The target is a nuclear transport factor 2 family protein from Actinomycetes. Its site lies mostly on beta strands, where a patch of nonpolar and aromatic side chains is bordered by charged ones.

Target sequence: MTEQFDLPAVLTELLYGTEDAEPLETTLDRLLAPDFVQRINGQVFQRQEFAPHVREMRKLAAGGGELQVLEQISTPAAVAGRYLFHMVAANGTALRFESHLFASVRDGTVARFVEVARQIENTDNDNFLTTTNAQ

Starting minibinder, 72 residues: MKIIKVIPSPEVVLVKFKDDDGNERLALIEYDDDGEVEFVPYIDPNGEYVEGEPPEDLEDDLEEAVEYILSQ

This is the structural model for those sequences.
């Protein structure tokens, strides 16, 4: 199979999945290699440490959200891109995170994430909503 | 090395390139405030994840990619 690995689908299942659809640990075992490691903003997390992190991120998206693929490049063994995660908390607060993410792929699963991620402040995007010159 | 596409950010560059053997490969380049390359993970032609300093045959071309990004 020489199909491109669908990293956006994986990211969507990780962040916006629900326990009703599939328990998180089952999702992680299906999507990630057994020796999965994440490096994010210089910190390294092993597979066992990744599940609690995903649970916390899912709480931030408890009111909904979506993934926006801004740019993506790929080879048969890796996918990398710039992704915008839109998250709505249970109280309706909107949050946005931009990630530059490199994923190595082995046997149809992700073996490594390497990322630089940051929260994008709403002020940086108010110009799209208020394009008048009053600003 | 022939750079095919660059995805810039303030602290990292994602690069798709073709090496001298014609293989398309990906790299992630981290750099400090002075533009020095600190970490280059990539997938080798055999599909193995590699990290550390760039291979010597790619070093000059990776520096070119960093200079391109810093010119943004």
């Amino acid at each position: 199979m020489t199909e491109q690995f669908d990293l956006p689908a994986v990211l969507t299942e990780l962040l916006y999945g629900t326990e009703d659809a599939e328990p998180l640990e089952t999702t992680l075992d299906r999507l990630l290699a057994p020796d999965f490691v994440q490096r994010i903003n210089g910190q390294v997390f092993q597979r066992q440490e990744f599940a609690p992190h995903v649970r916390e991120m899912r709480k931030l998206a408890a009111g909904g959200g979506e993934l926006q693929v801004l740019e993506q490049i790929s080879t048969p063994a890796a996918v990398a891109g710039r992704y915008l995660f839109h998250m709505v908390a249970a109280n309706g607060t909107a949050l946005r995170f931009e990630s530059h993410l490199f994923a190595s792929v082995r046997d149809g699963t992700v073996a490594r994430f390497v990322e630089v991620a940051r929260q994008i402040e709403n002020t940086d995007n108010d110009n799209f909503l208020t394009t008048t010159n009053a600003q | 090395m022939k750079i095919i596409k660059v995805i810039p950010s303030p602290e990292v560059v994602l690069v798709k390139f073709k090496d001298d053997d014609g293989n398309e490969r990906l790299a992630l380049i981290e750099y400090d405030d002075d533009g020095e390359v600190e970490f280059v993970p990539y997938i080798d032609p055999n599909g193995e994840y590699v990290e550390g300093e760039p291979p010597e045959d790619l070093e000059d071309d990776l520096e070119e990619a960093v200079e391109y990004i810093l010119s943004q």

All structures and changes in binding described here come from computation, and none has been measured at the bench.

The starting binder meets the site mainly with its own strands. Its Ile7 and Leu26 lie against the target stretch around Ile73, Val12 and Leu14 sit by target His100, and Leu28, Phe39, Ile43 and Tyr49 gather around target Phe102 and Val114. Each variant is built on and compared with the parent, the best design up to that point.

The first variant changes Pro8 to Ser and Leu28 to Phe, and predicted affinity increases sharply. Position 8, in the binder's first strand, only grazes target His100 with either side chain. In the third strand, Leu28 rests on target Phe102 and Val114, and Phe28 keeps both while reaching Leu101 and Glu115. Elsewhere, binder Ile43 gains target Ala77 and binder Leu14 loses His100. The broad ring probably covers the nonpolar patch more fully, although its effect is not separated from that of the serine. This variant becomes the parent.

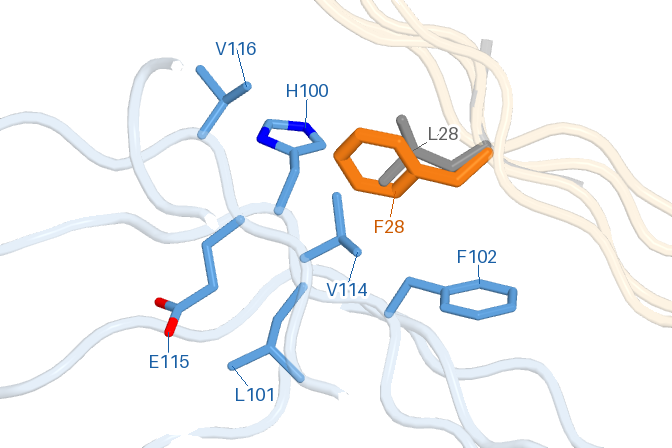
Leu28 to Phe beside target His100, Leu101, Phe102, Val114, Glu115 and Val116, with the old side chain in gray, the new one in orange and target residues in blue. Dashes in these pictures mark polar contacts in a single prediction; the discussion ignores those that don't recur across predictions.

With Glu11 to Tyr and Pro41 to Trp, computed binding goes down. The binder's loop residue Glu11 forms a salt bridge with target Arg118, whereas the tyrosine finds no lasting partner. In the fourth strand, Trp41 keeps the proline's contact with target Val114 and adds Arg39, but binder Glu30 loses its salt bridge to that arginine and its contact with Val116. The bulky indole may disturb this charge pair, though either substitution could be responsible for the decline. Neither is kept.

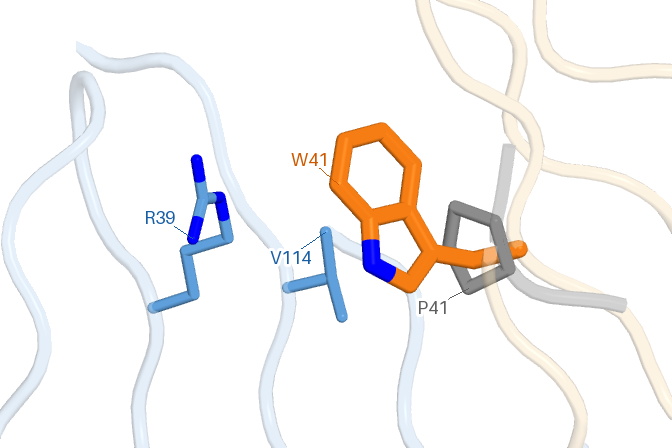
Pro41 to Trp, with target Arg39 and Val114.

Next come Phe28 to Arg and Phe39 to Tyr, and predicted affinity decreases steeply. In the parent, Phe28 covers the target patch around Phe102 and Val114, and Phe39, in the fourth strand, leans on target Arg39 and Val114. The variant cannot be placed reliably on the target, so its contacts are unknown. Burying a charge on that patch is a plausible cause, but the added hydroxyl at position 39 may also matter. The parent stands.

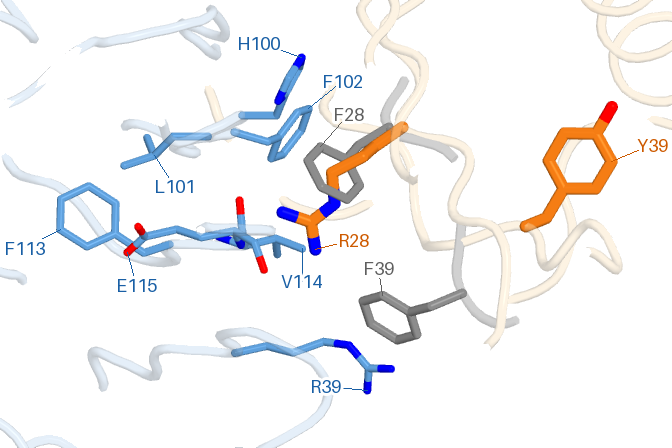
Phe28 to Arg and Phe39 to Tyr, laid onto the parent's pose, near target residues including Arg39, Phe102 and Val114.

The single substitution Glu30 to Arg sends computed binding far down. Glu30, in the binder's third strand, pairs with target Arg39 and touches Val116. Arginine still touches Val116, but it replaces an attraction with a likely repulsion. A new salt bridge from binder Glu51 to Arg39 evidently does not compensate. With only one residue changed, this is good evidence that charge matters here, and Glu30 is retained.

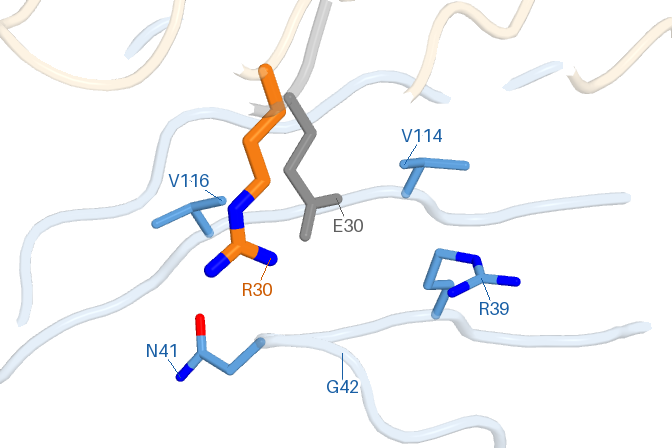
Glu30 to Arg, with target Arg39, Asn41, Gly42, Val114 and Val116.

Changing Pro41 to Ala increases predicted affinity. Proline sits against target Val114 and alanine only brushes it, so the direct contact does not explain the gain. Nearby packing shifts: binder Leu14, Leu26 and Val40 pick up target His100, Phe102 and Arg39, respectively, while binder Leu26, Phe28 and Glu30 give up Ser74, Leu101 and Val116. Alanine has the backbone NH and flexibility that proline lacks, which may let the fourth strand settle better. Ala41 is carried forward.

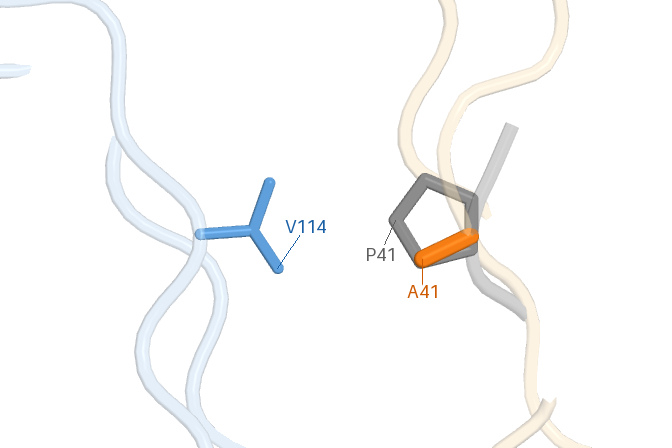
Pro41 to Ala, next to target Val114.

Computed binding goes up when Lys18 to Glu is combined with Tyr31 to Phe. These positions, in the binder's second and third strands, have no persistent contact with the target before or after. The differences appear elsewhere: binder Glu11 forms a salt bridge with target Arg118, Glu30 regains target Val116, and Phe39 replaces Val40 against target Arg39. The effect seems indirect and cannot be assigned to either substitution. Both enter the parent.

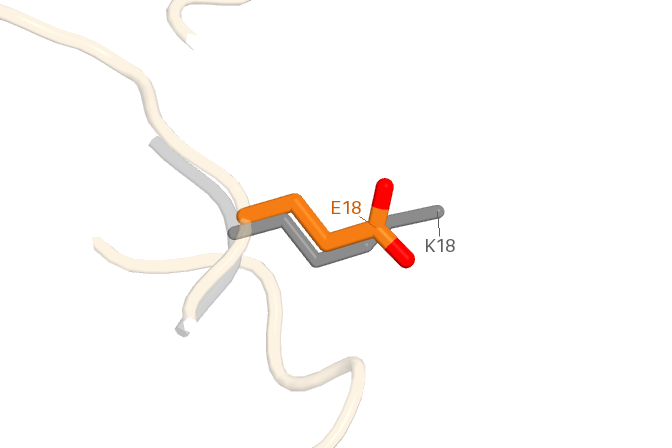
Lys18 to Glu, with no target residue near enough to be drawn.

Ile43 to Thr together with Asp44 to Thr leaves predicted affinity about the same. Both lie in the fourth strand. Ile43 nestles against target Ala77, Ala78 and Phe102, while the smaller, more polar threonine just skims the last two. Position 44 stays out of the interface. The isoleucine's full packing therefore seems dispensable, at least in this pairing, but the parent is kept.

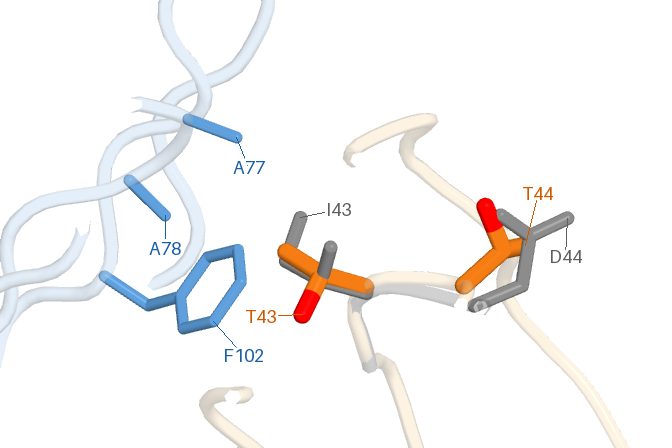
Ile43 to Thr and Asp44 to Thr, with target Ala77, Ala78 and Phe102.

For Met1 to Val with Glu24 to Thr, computed binding is essentially unchanged. The binder's first residue does not engage the target in either form. In the third strand, Thr24 rests against target Thr75, which Glu24 hardly reaches. The closer contact brings no evident benefit, and neither substitution is adopted.

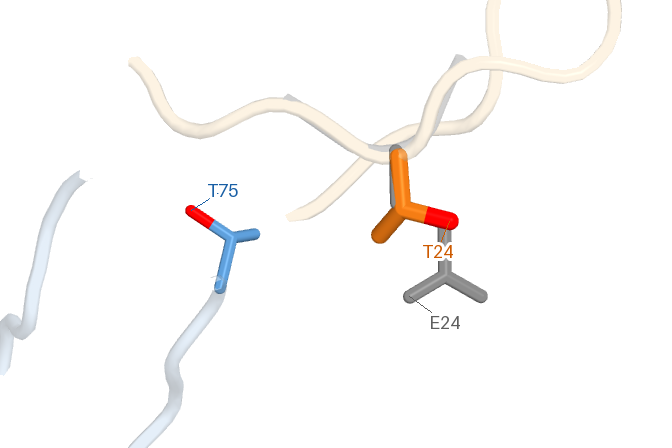
Glu24 to Thr in the variant that also carries Met1 to Val, beside target Thr75.

Glu24 to Thr on its own makes no appreciable difference to predicted affinity. The threonine again settles against target Thr75, so it is unlikely that Val1 hides a gain in the paired variant. The parent keeps Glu24.

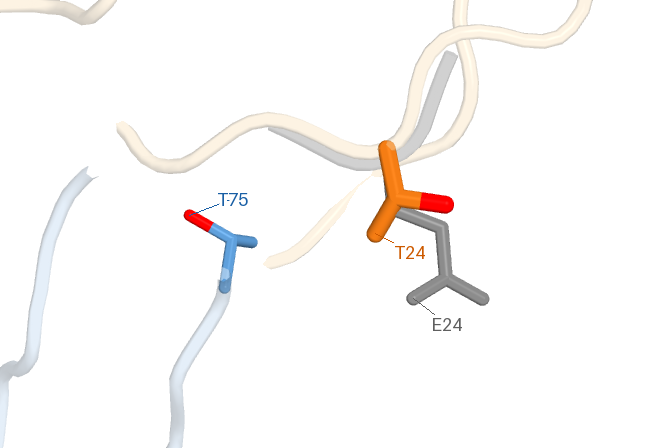
Glu24 to Thr as a single substitution, beside target Thr75.

With Glu24 to Asp, computed binding holds level. The shorter acid makes the same marginal contact with target Thr75 as glutamate and is not taken up. Three side chains now perform alike, suggesting that this position contributes little.

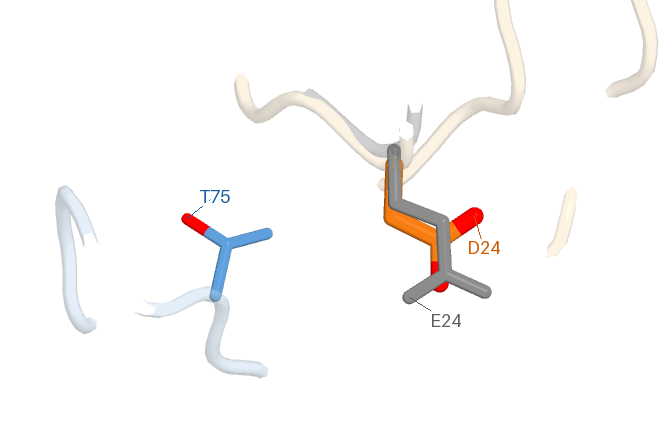
Glu24 to Asp, beside target Thr75.

The next variant carries Ile7 to Glu and Glu11 to Asp, and its predicted affinity decreases. Ile7, in the first strand, lies along target Glu71, Gln72 and Ile73. Glu7 gains a salt bridge to target Arg82 and a hydrogen bond to His100, but it leaves Gln72 and Ile73 and brings its negative charge close to Glu71, which now pairs with binder Lys5. Asp11 loses the bridge to target Arg118 and most of the contact with Val116. The new polar interactions apparently fail to repay the lost contacts and the repulsion, and both substitutions are dropped.

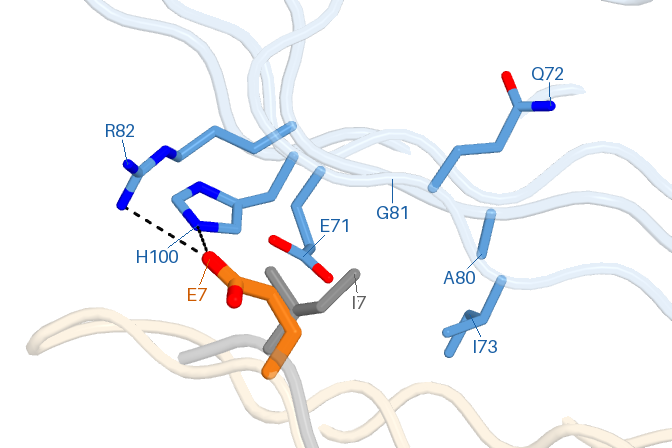
Ile7 to Glu, among target residues including Glu71, Gln72, Ile73, Arg82 and His100.

After Lys5 to Tyr, computed binding stays about where it is. This first-strand position touches target Ile73 with either residue, and tyrosine adds a hydrogen bond to Glu71. Binder Ile7 gains target Gly81, while binder Glu11 loses Val116 and its bridge to Arg118. The gains and losses may cancel, or each may be worth little. Lys5 remains.

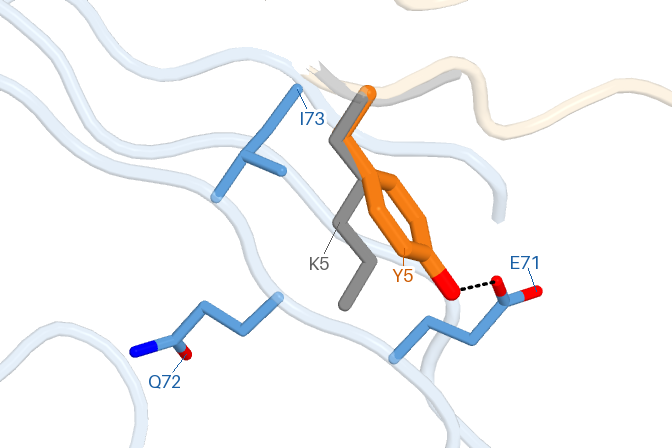
Lys5 to Tyr, with target Glu71, Gln72 and Ile73.

Pairing Leu14 to Met with Phe28 to His gives a predicted affinity much like the parent's. In the second strand, methionine meets the same target residues as leucine: Ala80, Gly81 and His100. His28 holds target Phe102 and Val114 but not Glu115, and among other shifts binder Phe39 loses Arg39 and Val114. A flat, probably neutral ring seems able to do much of phenylalanine's job in this combination. The parent is unchanged.

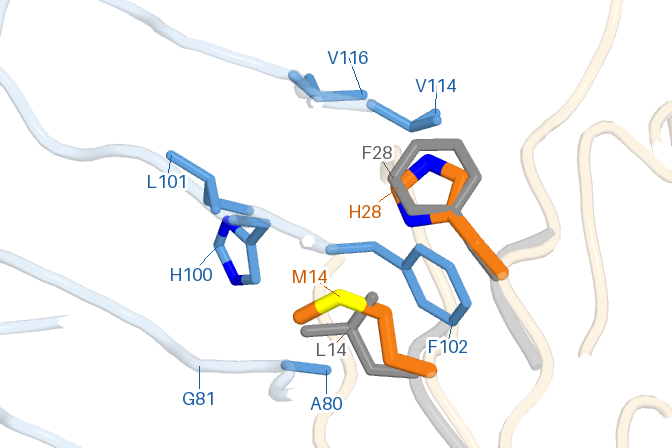
Leu14 to Met and Phe28 to His, with target residues including Ala80, Gly81, His100, Phe102 and Val114.

Phe28 to Asp and Tyr49 to Ser together bring computed binding down. Asp28 hydrogen bonds to target His100 and still touches Phe102, but it leaves Val114. Tyr49, in the fifth strand, spans target Phe102, Ser104, Arg112 and Val114, whereas Ser49 offers only a backbone hydrogen bond to Arg112. The binder shifts on the target, and its Lys5 and Ile7 come away from Ile73. Removing two rings from one patch probably loosens the fit, though the share of each is unknown. The variant is set aside.

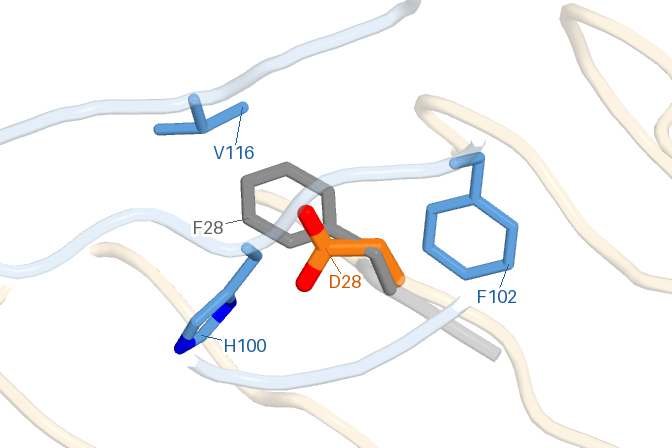
Phe28 to Asp, with the parent laid onto the variant's pose, near target His100, Phe102 and Val116.

With Pro10 to Glu and Leu62 to Met, predicted affinity increases. Position 10 is in a binder loop and position 62 in its helix, and neither holds a contact with the target in either design, so the contacts do not explain this result. Both substitutions pass into the parent.

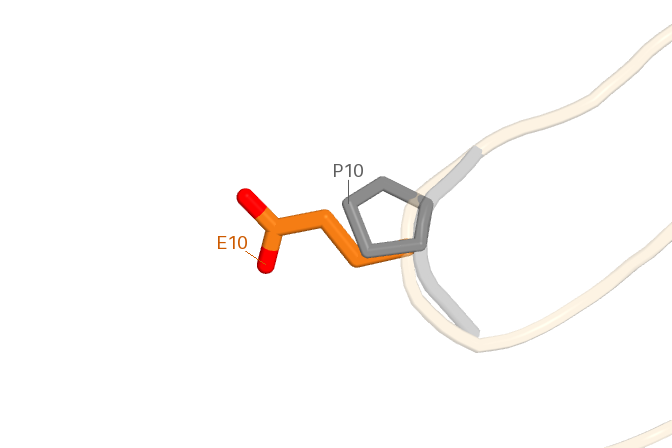
Pro10 to Glu, with no target residue within drawing range.

Combining Ile43 to Phe with Tyr49 to Phe makes computed binding go down. Phe43 keeps target Ala77, Ala78 and Phe102 and adds Ser104, while Phe49 keeps Phe102, Ser104 and Arg112 but loses Val114. Binder Leu26 also loses Phe102, although binder Ile7 and Ala41 gain Arg82 and Val114, respectively. A larger residue at 43 may crowd its neighbours, or the tyrosine hydroxyl may matter. Neither substitution is kept.

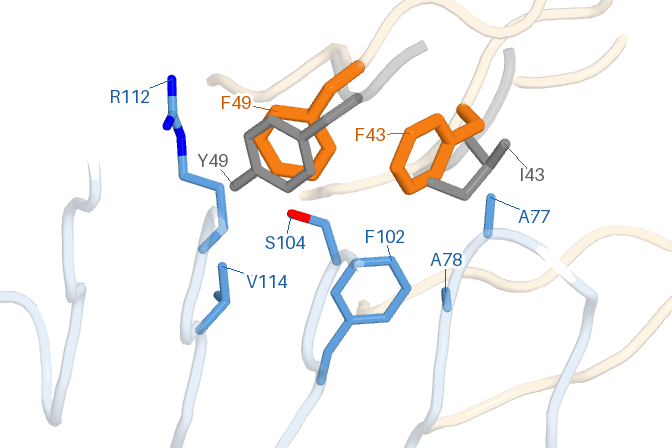
Ile43 to Phe and Tyr49 to Phe, with target Ala77, Ala78, Phe102, Ser104, Arg112 and Val114.

The best design overall carries Pro8 to Ser, Pro10 to Glu, Lys18 to Glu, Leu28 to Phe, Tyr31 to Phe, Pro41 to Ala and Leu62 to Met. Its predicted affinity is far above that of the start, and its interface is modelled with confidence.

Final sequence: MKIIKVISSEEVVLVKFEDDDGNERLAFIEFDDDGEVEFVAYIDPNGEYVEGEPPEDLEDDMEEAVEYILSQ

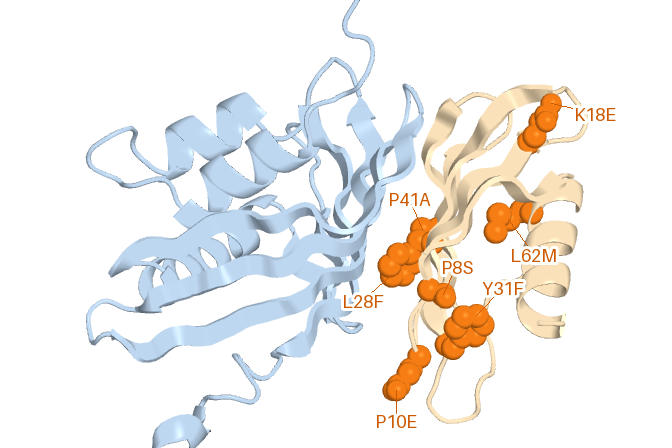
The whole final complex, with the target in pale blue, the binder in pale orange and the side chains that differ from the start as orange spheres.

Against this target, the predictions favor a binder that covers the nonpolar patch at Phe102 and Val114 with rings. Phenylalanine suits binder position 28, where histidine appears tolerable, and tyrosine suits position 49. Aliphatic side chains at binder positions 7, 12, 14 and 26 extend the interface across target Ile73, Ala80 and His100. An acid at position 30, facing target Arg39, is the clearest polar preference, and the case for Glu11 opposite target Arg118 is weaker. Alanine is favored over proline at 41, while positions 5 and 24 accept the changes tried without benefit. The predictions argue against a positive charge at 30 and, on the evidence of paired substitutions only, against either charge at 28, an acid at 7 beside target Glu71, a small side chain at 49, and bulky rings at 41 or 43.